Q: A histidine sits in a loop of our target, a DUF2171 domain-containing protein from Myxococcota, facing both chains of an antibody Fv.

The target sequence is: MQVGDQVYLKEGGTMFGAVRAVHAHGLQIYVENSGDFDVKAEAVAAVHDGKVLLNPEKLGPALRTAISHAHRAEEAR

The starting Fv is: VH: QVQLVQSGGEVKKPGASVKVSCKASGYTFTDLGISWVRQAPGQGLEWMGWIYLNSGLTNYEQKFQGRVTMTTDTSTGTAYMELRSLTSDDTAVYYCARMMEDDDYDTFKSGMDVWGQGTTVTVSS VL: DIQLTQSPDSLAVSLGERATINCKSSQSLLYDFDQKNYLAWYQQKPGQPPKLLIYWASTRASGVPDRFSGSGSGTDFTLTISSLQAEDVAVYYCQQDLEVPMTFGGGTKVDIK

Computed backbone of the complex, before any changes:
Amino acid sequence: MQVGDQVYLKEGGTMFGAVRAVHAHGLQIYVENSGDFDVKAEAVAAVHDGKVLLNPEKLGPALRTAISHAHRAEEAR
Amino acid sequence: QVQLVQSGGEVKKPGASVKVSCKASGYTFTDLGISWVRQAPGQGLEWMGWIYLNSGLTNYEQKFQGRVTMTTDTSTGTAYMELRSLTSDDTAVYYCARMMEDDDYDTFKSGMDVWGQGTTVTVSS
Amino acid sequence: DIQLTQSPDSLAVSLGERATINCKSSQSLLYDFDQKNYLAWYQQKPGQPPKLLIYWASTRASGVPDRFSGSGSGTDFTLTISSLQAEDVAVYYCQQDLEVPMTFGGGTKVDIK
Repeated sequence: MQVGDQVYLKEGGTMFGAVRAVHAHGLQIYVENSGDFDVKAEAVAAVHDGKVLLNPEKLGPALRTAISHAHRAEEAR
Repeated sequence: QVQLVQSGGEVKKPGASVKVSCKASGYTFTDLGISWVRQAPGQGLEWMGWIYLNSGLTNYEQKFQGRVTMTTDTSTGTAYMELRSLTSDDTAVYYCARMMEDDDYDTFKSGMDVWGQGTTVTVSS
Repeated sequence: DIQLTQSPDSLAVSLGERATINCKSSQSLLYDFDQKNYLAWYQQKPGQPPKLLIYWASTRASGVPDRFSGSGSGTDFTLTISSLQAEDVAVYYCQQDLEVPMTFGGGTKVDIK
């Protein structure tokens, strides 16, 4: 994991954010149209090829809502 | 209560590998984060990396990248640390330690609150 | 990488007296998002693993006696033992867990004078 890695819920899905910082216990991500969220390492399902995949079952309600709004903004174009 | 029990001490020759086990019991979280920390004789503590037991996600200190592999066996709740291409500089006590966690989705904790008893690895020719 | 410098390297303190250990970080350990300092303190006795005393710079871990306290913010941190007991003879380490790699201070040996 490194700063700038793209963040997804599944392989081949739509990017909703990027890694802003990597911490000892997880990472901080930027979610498009919603700002910054802390993500515990346990919620990371995989890391490869400049991508971070999150396990939606390990995400809190606020972050899940923010992810849905990231796609809505792109759809409104 | 989480307890961490490590495998026994080992004597190795330079160039060999060692694999230390760390068995967690009393495990109450869906994913347990384990750091590996070593201490050479008469020296301070040196962080080697961490692994999360259920996901297998790892983070290695740069000094050990290429020589260390951390793995898990989720069926037994066991973490492993393998260090390859040993030299006498790798003589140390190797600890596993739980990184403190709680049930909150977005709250980081700090500190390693449960430690294994340590595994002495001696590398001599 | 974040470097931690402890001082002194060793100290001798009479029973019942105050022991003070300092830890200086090369970078701020304050995480702006949650306003916590990611600095921990450990005690290690000969032949034993380290034991967590303090996390978040000033929060005592479960079961740690009240005579142990942590203070400081940003780059300057202090562990205080308000009334040294015989069982407090050990080496004390600070450790940052804001960023990987996690790093430790060099240690401070505390003895009875």

How are the variants judged?

A: Structures and effects alike come from computational prediction, with nothing measured in a lab. Numbering runs sequentially along each chain. Antibody residues carry VH or VL; the others, like that histidine, His25, are the target's.

Q: VH Phe108 lies against His23, His25, Gly26 and Asp38 through Lys40, and VL Phe33 against Asp36 and Asp38. What does VH F108W/VL F33N do?

A: Predicted stability is essentially unchanged, so the start remains the working design. The tryptophan reaches Leu27 and hydrogen-bonds to Val39's backbone, while the asparagine bonds to Asp38. Gains may offset lost packing.

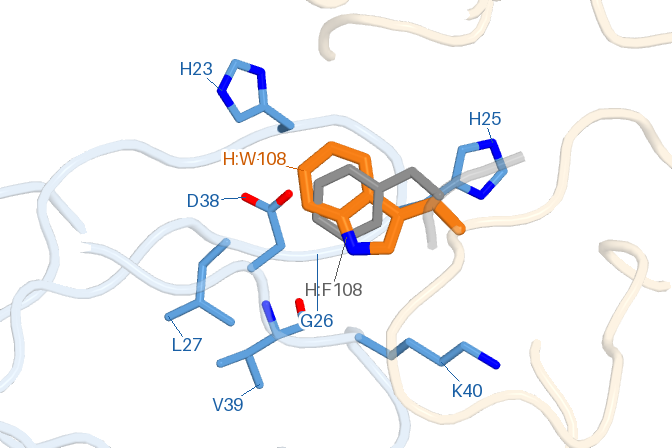
VH F108W near His25, Leu27 and Val39, with the old side chain gray, the new orange and target residues blue. Only one of the repeated predictions is pictured each time, with dashes for its possible hydrogen bonds; the description keeps to bonds found in a majority of the models.

Q: VL Tyr31 touches His23 and hydrogen-bonds to Asp38. What about VL Y31N?

A: It is predicted to destabilize the complex and is dropped. Asparagine keeps the bond but loses the packing on both residues, suggesting the large ring matters.

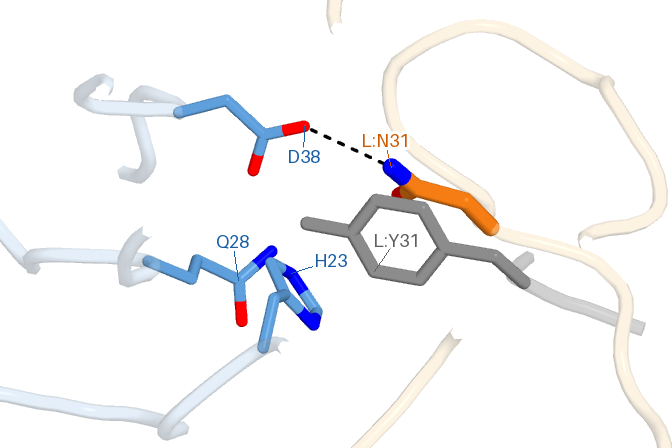
VL Y31N with His23, Gln28 and Asp38.

Q: VH E101S replaces a salt bridge partner of Lys40. What follows?

A: This substitution is predicted to stabilize the complex and enters the working design. Serine hydrogen-bonds to Glu42, although VH Thr107 loses its backbone bond to Lys40. Removing negative charge near Glu42 probably helps, and VH Asp102 still pairs with the lysine.

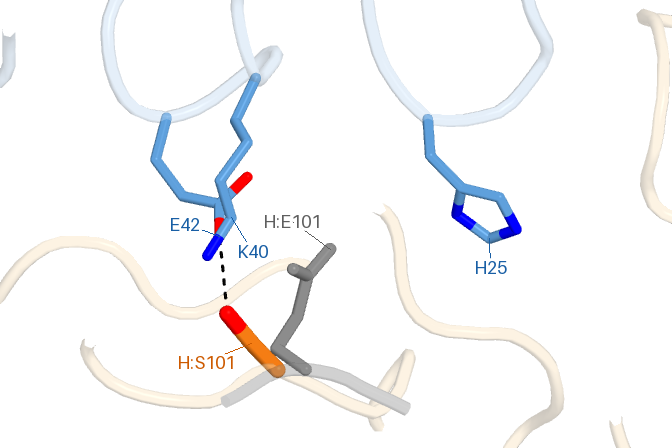
VH E101S with Lys40 and Glu42.

Q: VH Leu57 covers Val44 and Val47; VL Leu98 bonds to Ala24, backbone to backbone. How does VH L57D/VL L98Q fare?

A: Strong destabilization is predicted, and neither is kept. The glutamine adds bonds to His23 and His25. The aspartate bonds to Met1's backbone but leaves Val44, and VH Trp50 loses its bond to Ala24. Charge on a hydrophobic patch is a plausible cause, though not isolated.

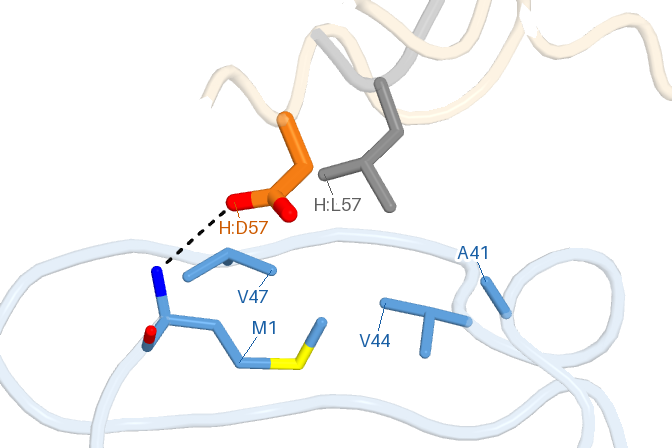
VH L57D with Met1, Val44 and Val47.

Q: VL Val100 touches Ala24, and VH Phe108 still lies between His25 and Lys40. What about VH F108W/VL V100L?

A: The pair is predicted to stabilize the complex, and both join the working design. Tryptophan again reaches Leu27 and Val39's backbone, leucine extends to His23, and VL Glu99 bonds to His23. Fuller packing may explain it, but neither substitution is tested alone.

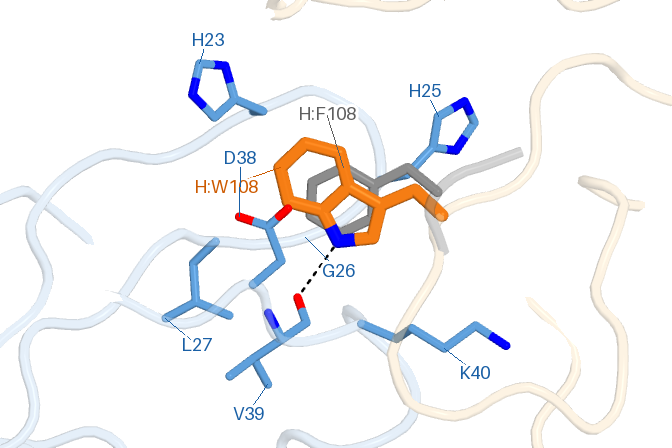
VH F108W with His23, His25, Leu27 and Val39.

Q: VL Y31H/L98Y changes the ring on His23 and Asp38 and the residue bonded to Ala24. The result?

A: The complex is predicted to be destabilized, so both are discarded. The new tyrosine contacts His23, but the histidine holds only Asp38, and VL Glu99's bond disappears. As with asparagine, a smaller residue at VL 31 may cover too little.

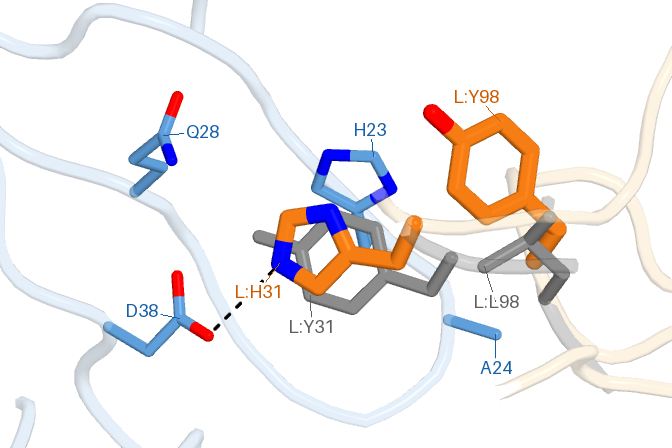
VL Y31H/L98Y with His23, Ala24 and Asp38.

Q: VL Tyr38 rests on His25, which VL Asp97 hydrogen-bonds through side chain and backbone. And VL Y38F/D97Y?

A: It is predicted to destabilize the complex severely and is set aside. Phenylalanine preserves the packing, but the new tyrosine only grazes Ala24 and His25. Losing the aspartate's bonds is the likelier cause.

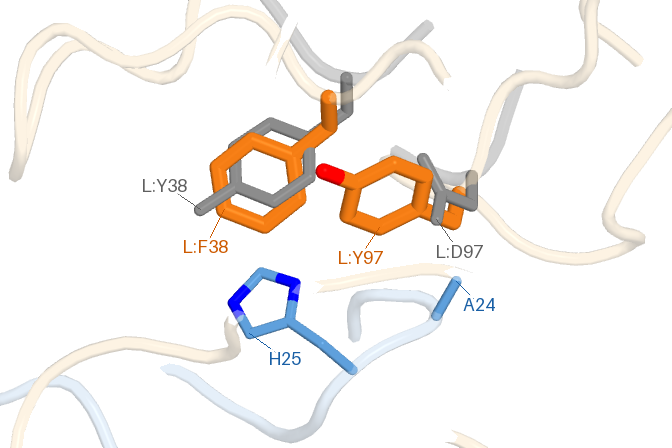
VL Y38F/D97Y with Ala24 and His25.

Q: VH Tyr105 lies along Lys58, Leu59 and Gly60, and VH Trp108 spans His23 to Lys40. What does VH Y105P/W108Y do?

A: Destabilization is predicted, leaving the working design as it is. Proline loses Lys58. Tyrosine bonds to the backbone from Asp38 to Lys40 but gives up His23, Gly26 and Leu27. The added bonds apparently cannot replace the lost coverage.

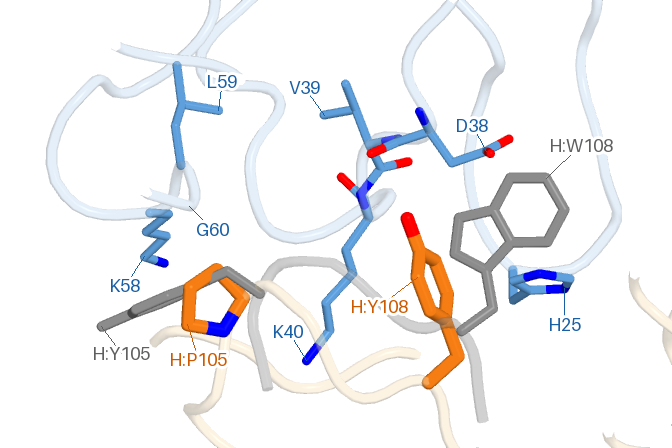
VH Y105P/W108Y with His25, Asp38, Lys40 and Lys58.

Q: VH Lys109 bonds to His25 through its backbone. What happens with VH K109E?

A: The charge reversal is predicted to destabilize the complex and is not retained. That bond survives, but VL Tyr31, Tyr38 and Asp97 lose histidine contacts, and VL Asp34 sits close to Asp38. The effect seems indirect, perhaps from extra negative charge shifting the loops.

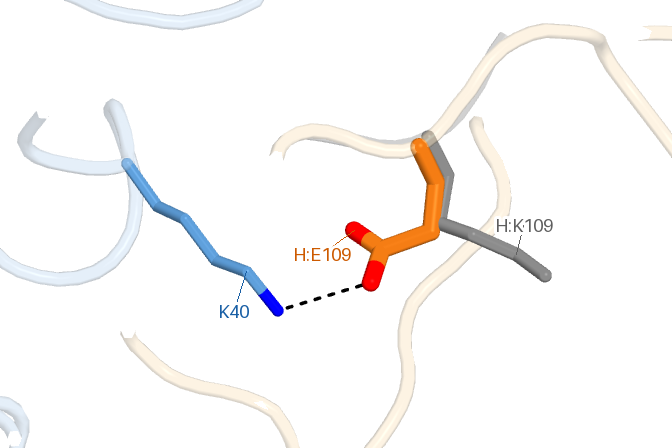
VH K109E with Lys40.

Q: VH Met99 only brushes His25, as VH Thr107 does Lys40. How about VH M99T/T107Y?

A: Predicted stability falls sharply, and the variant is abandoned. No reliable binding arrangement emerges, so contacts cannot explain the loss.

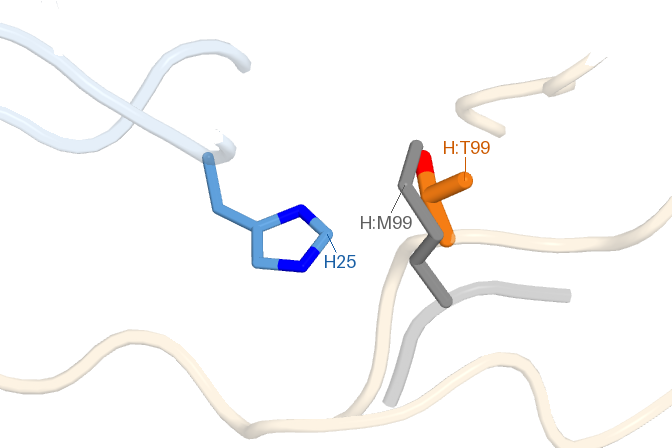
VH M99T with His25.

Q: VH W108K replaces the ring that reaches from His23 and Leu27 to Lys40. With what effect?

A: Lysine is predicted to destabilize the complex, so tryptophan stays. It forms a salt bridge with Asp38 and a bond to His25, yet loses His23, Gly26, Leu27 and Val39. Broad packing appears to outweigh charge pairing here.

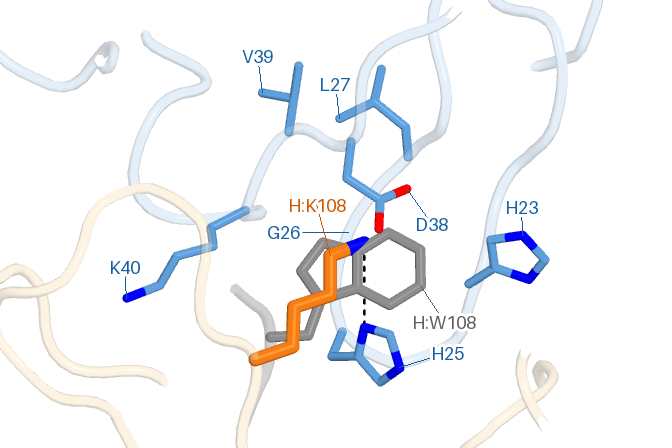
VH W108K with His25, Leu27 and Asp38.

Q: And VH Y105W, where tyrosine touches Lys58 through Gly60?

A: The prediction is about level, and tyrosine remains. Tryptophan trades Gly60 for Lys40, suggesting that either large ring serves.

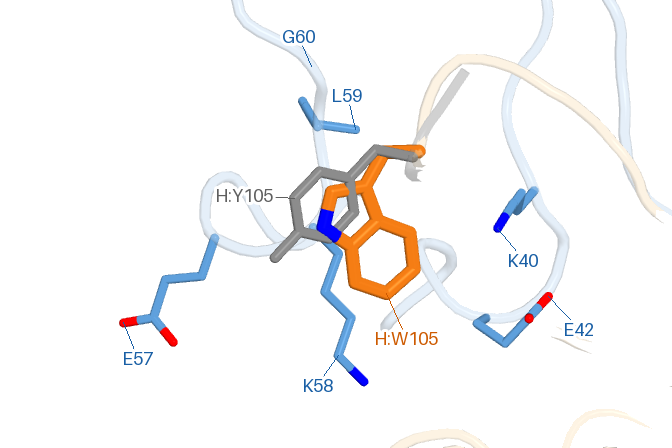
VH Y105W with Lys40, Lys58, Leu59 and Gly60.

Q: VL Phe33 leans on Asp36, and VL Asp97 holds His25. What comes of VL F33G/D97E?

A: Together they are predicted to destabilize the complex, and neither carries forward. Glycine makes almost no contact, while glutamate keeps the side-chain bond to His25 but loses the backbone one. Either loss could be responsible.

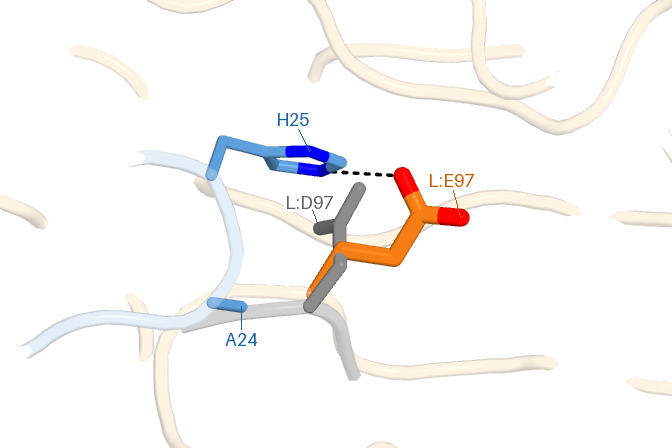
VL D97E with Ala24 and His25.

Q: VH Ser55 touches Ala45, and VL Glu99 bonds to His23. What about VH S55D/VL E99R?

A: A large destabilization is predicted, so the working design stands. The antibody cannot be placed with confidence, leaving the cause unresolved.

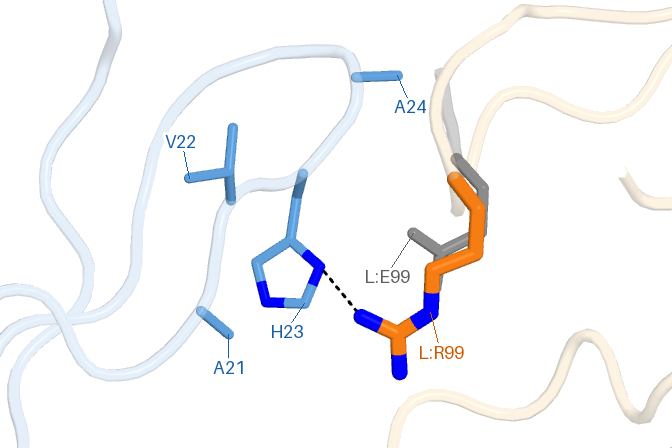
VL E99R with Val22, His23 and Ala24.

Q: VH T107I/VL F33N changes the threonine grazing Lys40 and the ring on Asp36. How does it do?

A: It is predicted to stabilize the complex and becomes the working design. Asparagine bonds to Asp38, plausibly suiting this acidic surface, while isoleucine still hardly meets Lys40. Since VL F33N also appears in the earlier neutral pair, contacts do not settle the credit.

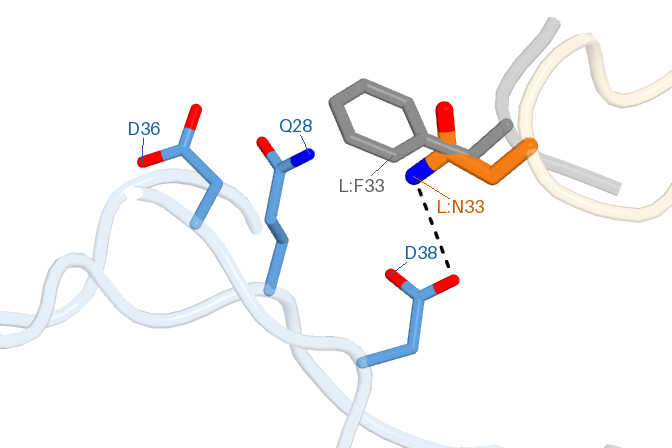
VL F33N with Asp36 and Asp38.

Q: VH Met99 now rests on His25, with VH Ile107 just touching Lys40. And VH M99W/I107Q?

A: This pair is predicted to destabilize the complex and is left out. Tryptophan contacts Ala24 and bonds to His25, and glutamine's backbone bonds to Lys40, but VH Asp102 loses its own backbone bond there. The bulkier ring may distort the loop.

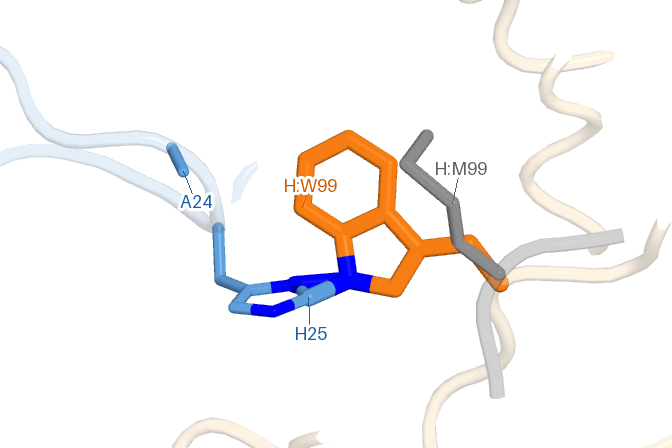
VH M99W with Ala24 and His25.

Q: Which design comes out best?

A: The one with VH E101S/T107I/F108W and VL F33N/V100L, predicted to form a far more stable complex than the start.

Its sequence is: VH: QVQLVQSGGEVKKPGASVKVSCKASGYTFTDLGISWVRQAPGQGLEWMGWIYLNSGLTNYEQKFQGRVTMTTDTSTGTAYMELRSLTSDDTAVYYCARMMSDDDYDIWKSGMDVWGQGTTVTVSS VL: DIQLTQSPDSLAVSLGERATINCKSSQSLLYDNDQKNYLAWYQQKPGQPPKLLIYWASTRASGVPDRFSGSGSGTDFTLTISSLQAEDVAVYYCQQDLELPMTFGGGTKVDIK

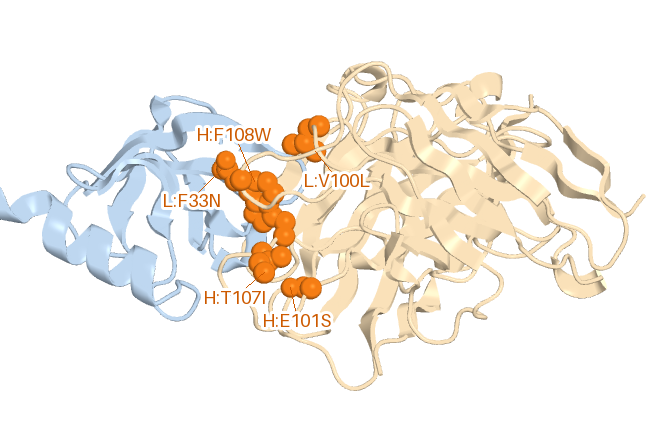
The final complex, with the target pale blue, the binder pale orange and side chains that differ from the start as orange spheres.

Q: What does this target want from a binder?

A: The predictions favor a close fit around His23 through His25 and along Asp38 through Lys40. That means a broad aromatic at VH 108, tyrosine at VL 31, and aspartate at VL 97 to hold His25. Around this core they favor a small neutral residue at VH 101 beside Glu42, with VH Asp102 pairing with Lys40, a large ring at VH 105, and lysine over glutamate at VH 109.

Evidence from paired substitutions is less certain, but it supports leucine at VH 57 and VL 100, asparagine at VL 33, isoleucine at VH 107 and methionine at VH 99. The predictions argue against putting charge on the Val44 and Val47 patch, shrinking the central rings, or trading broad packing for extra polar bonds.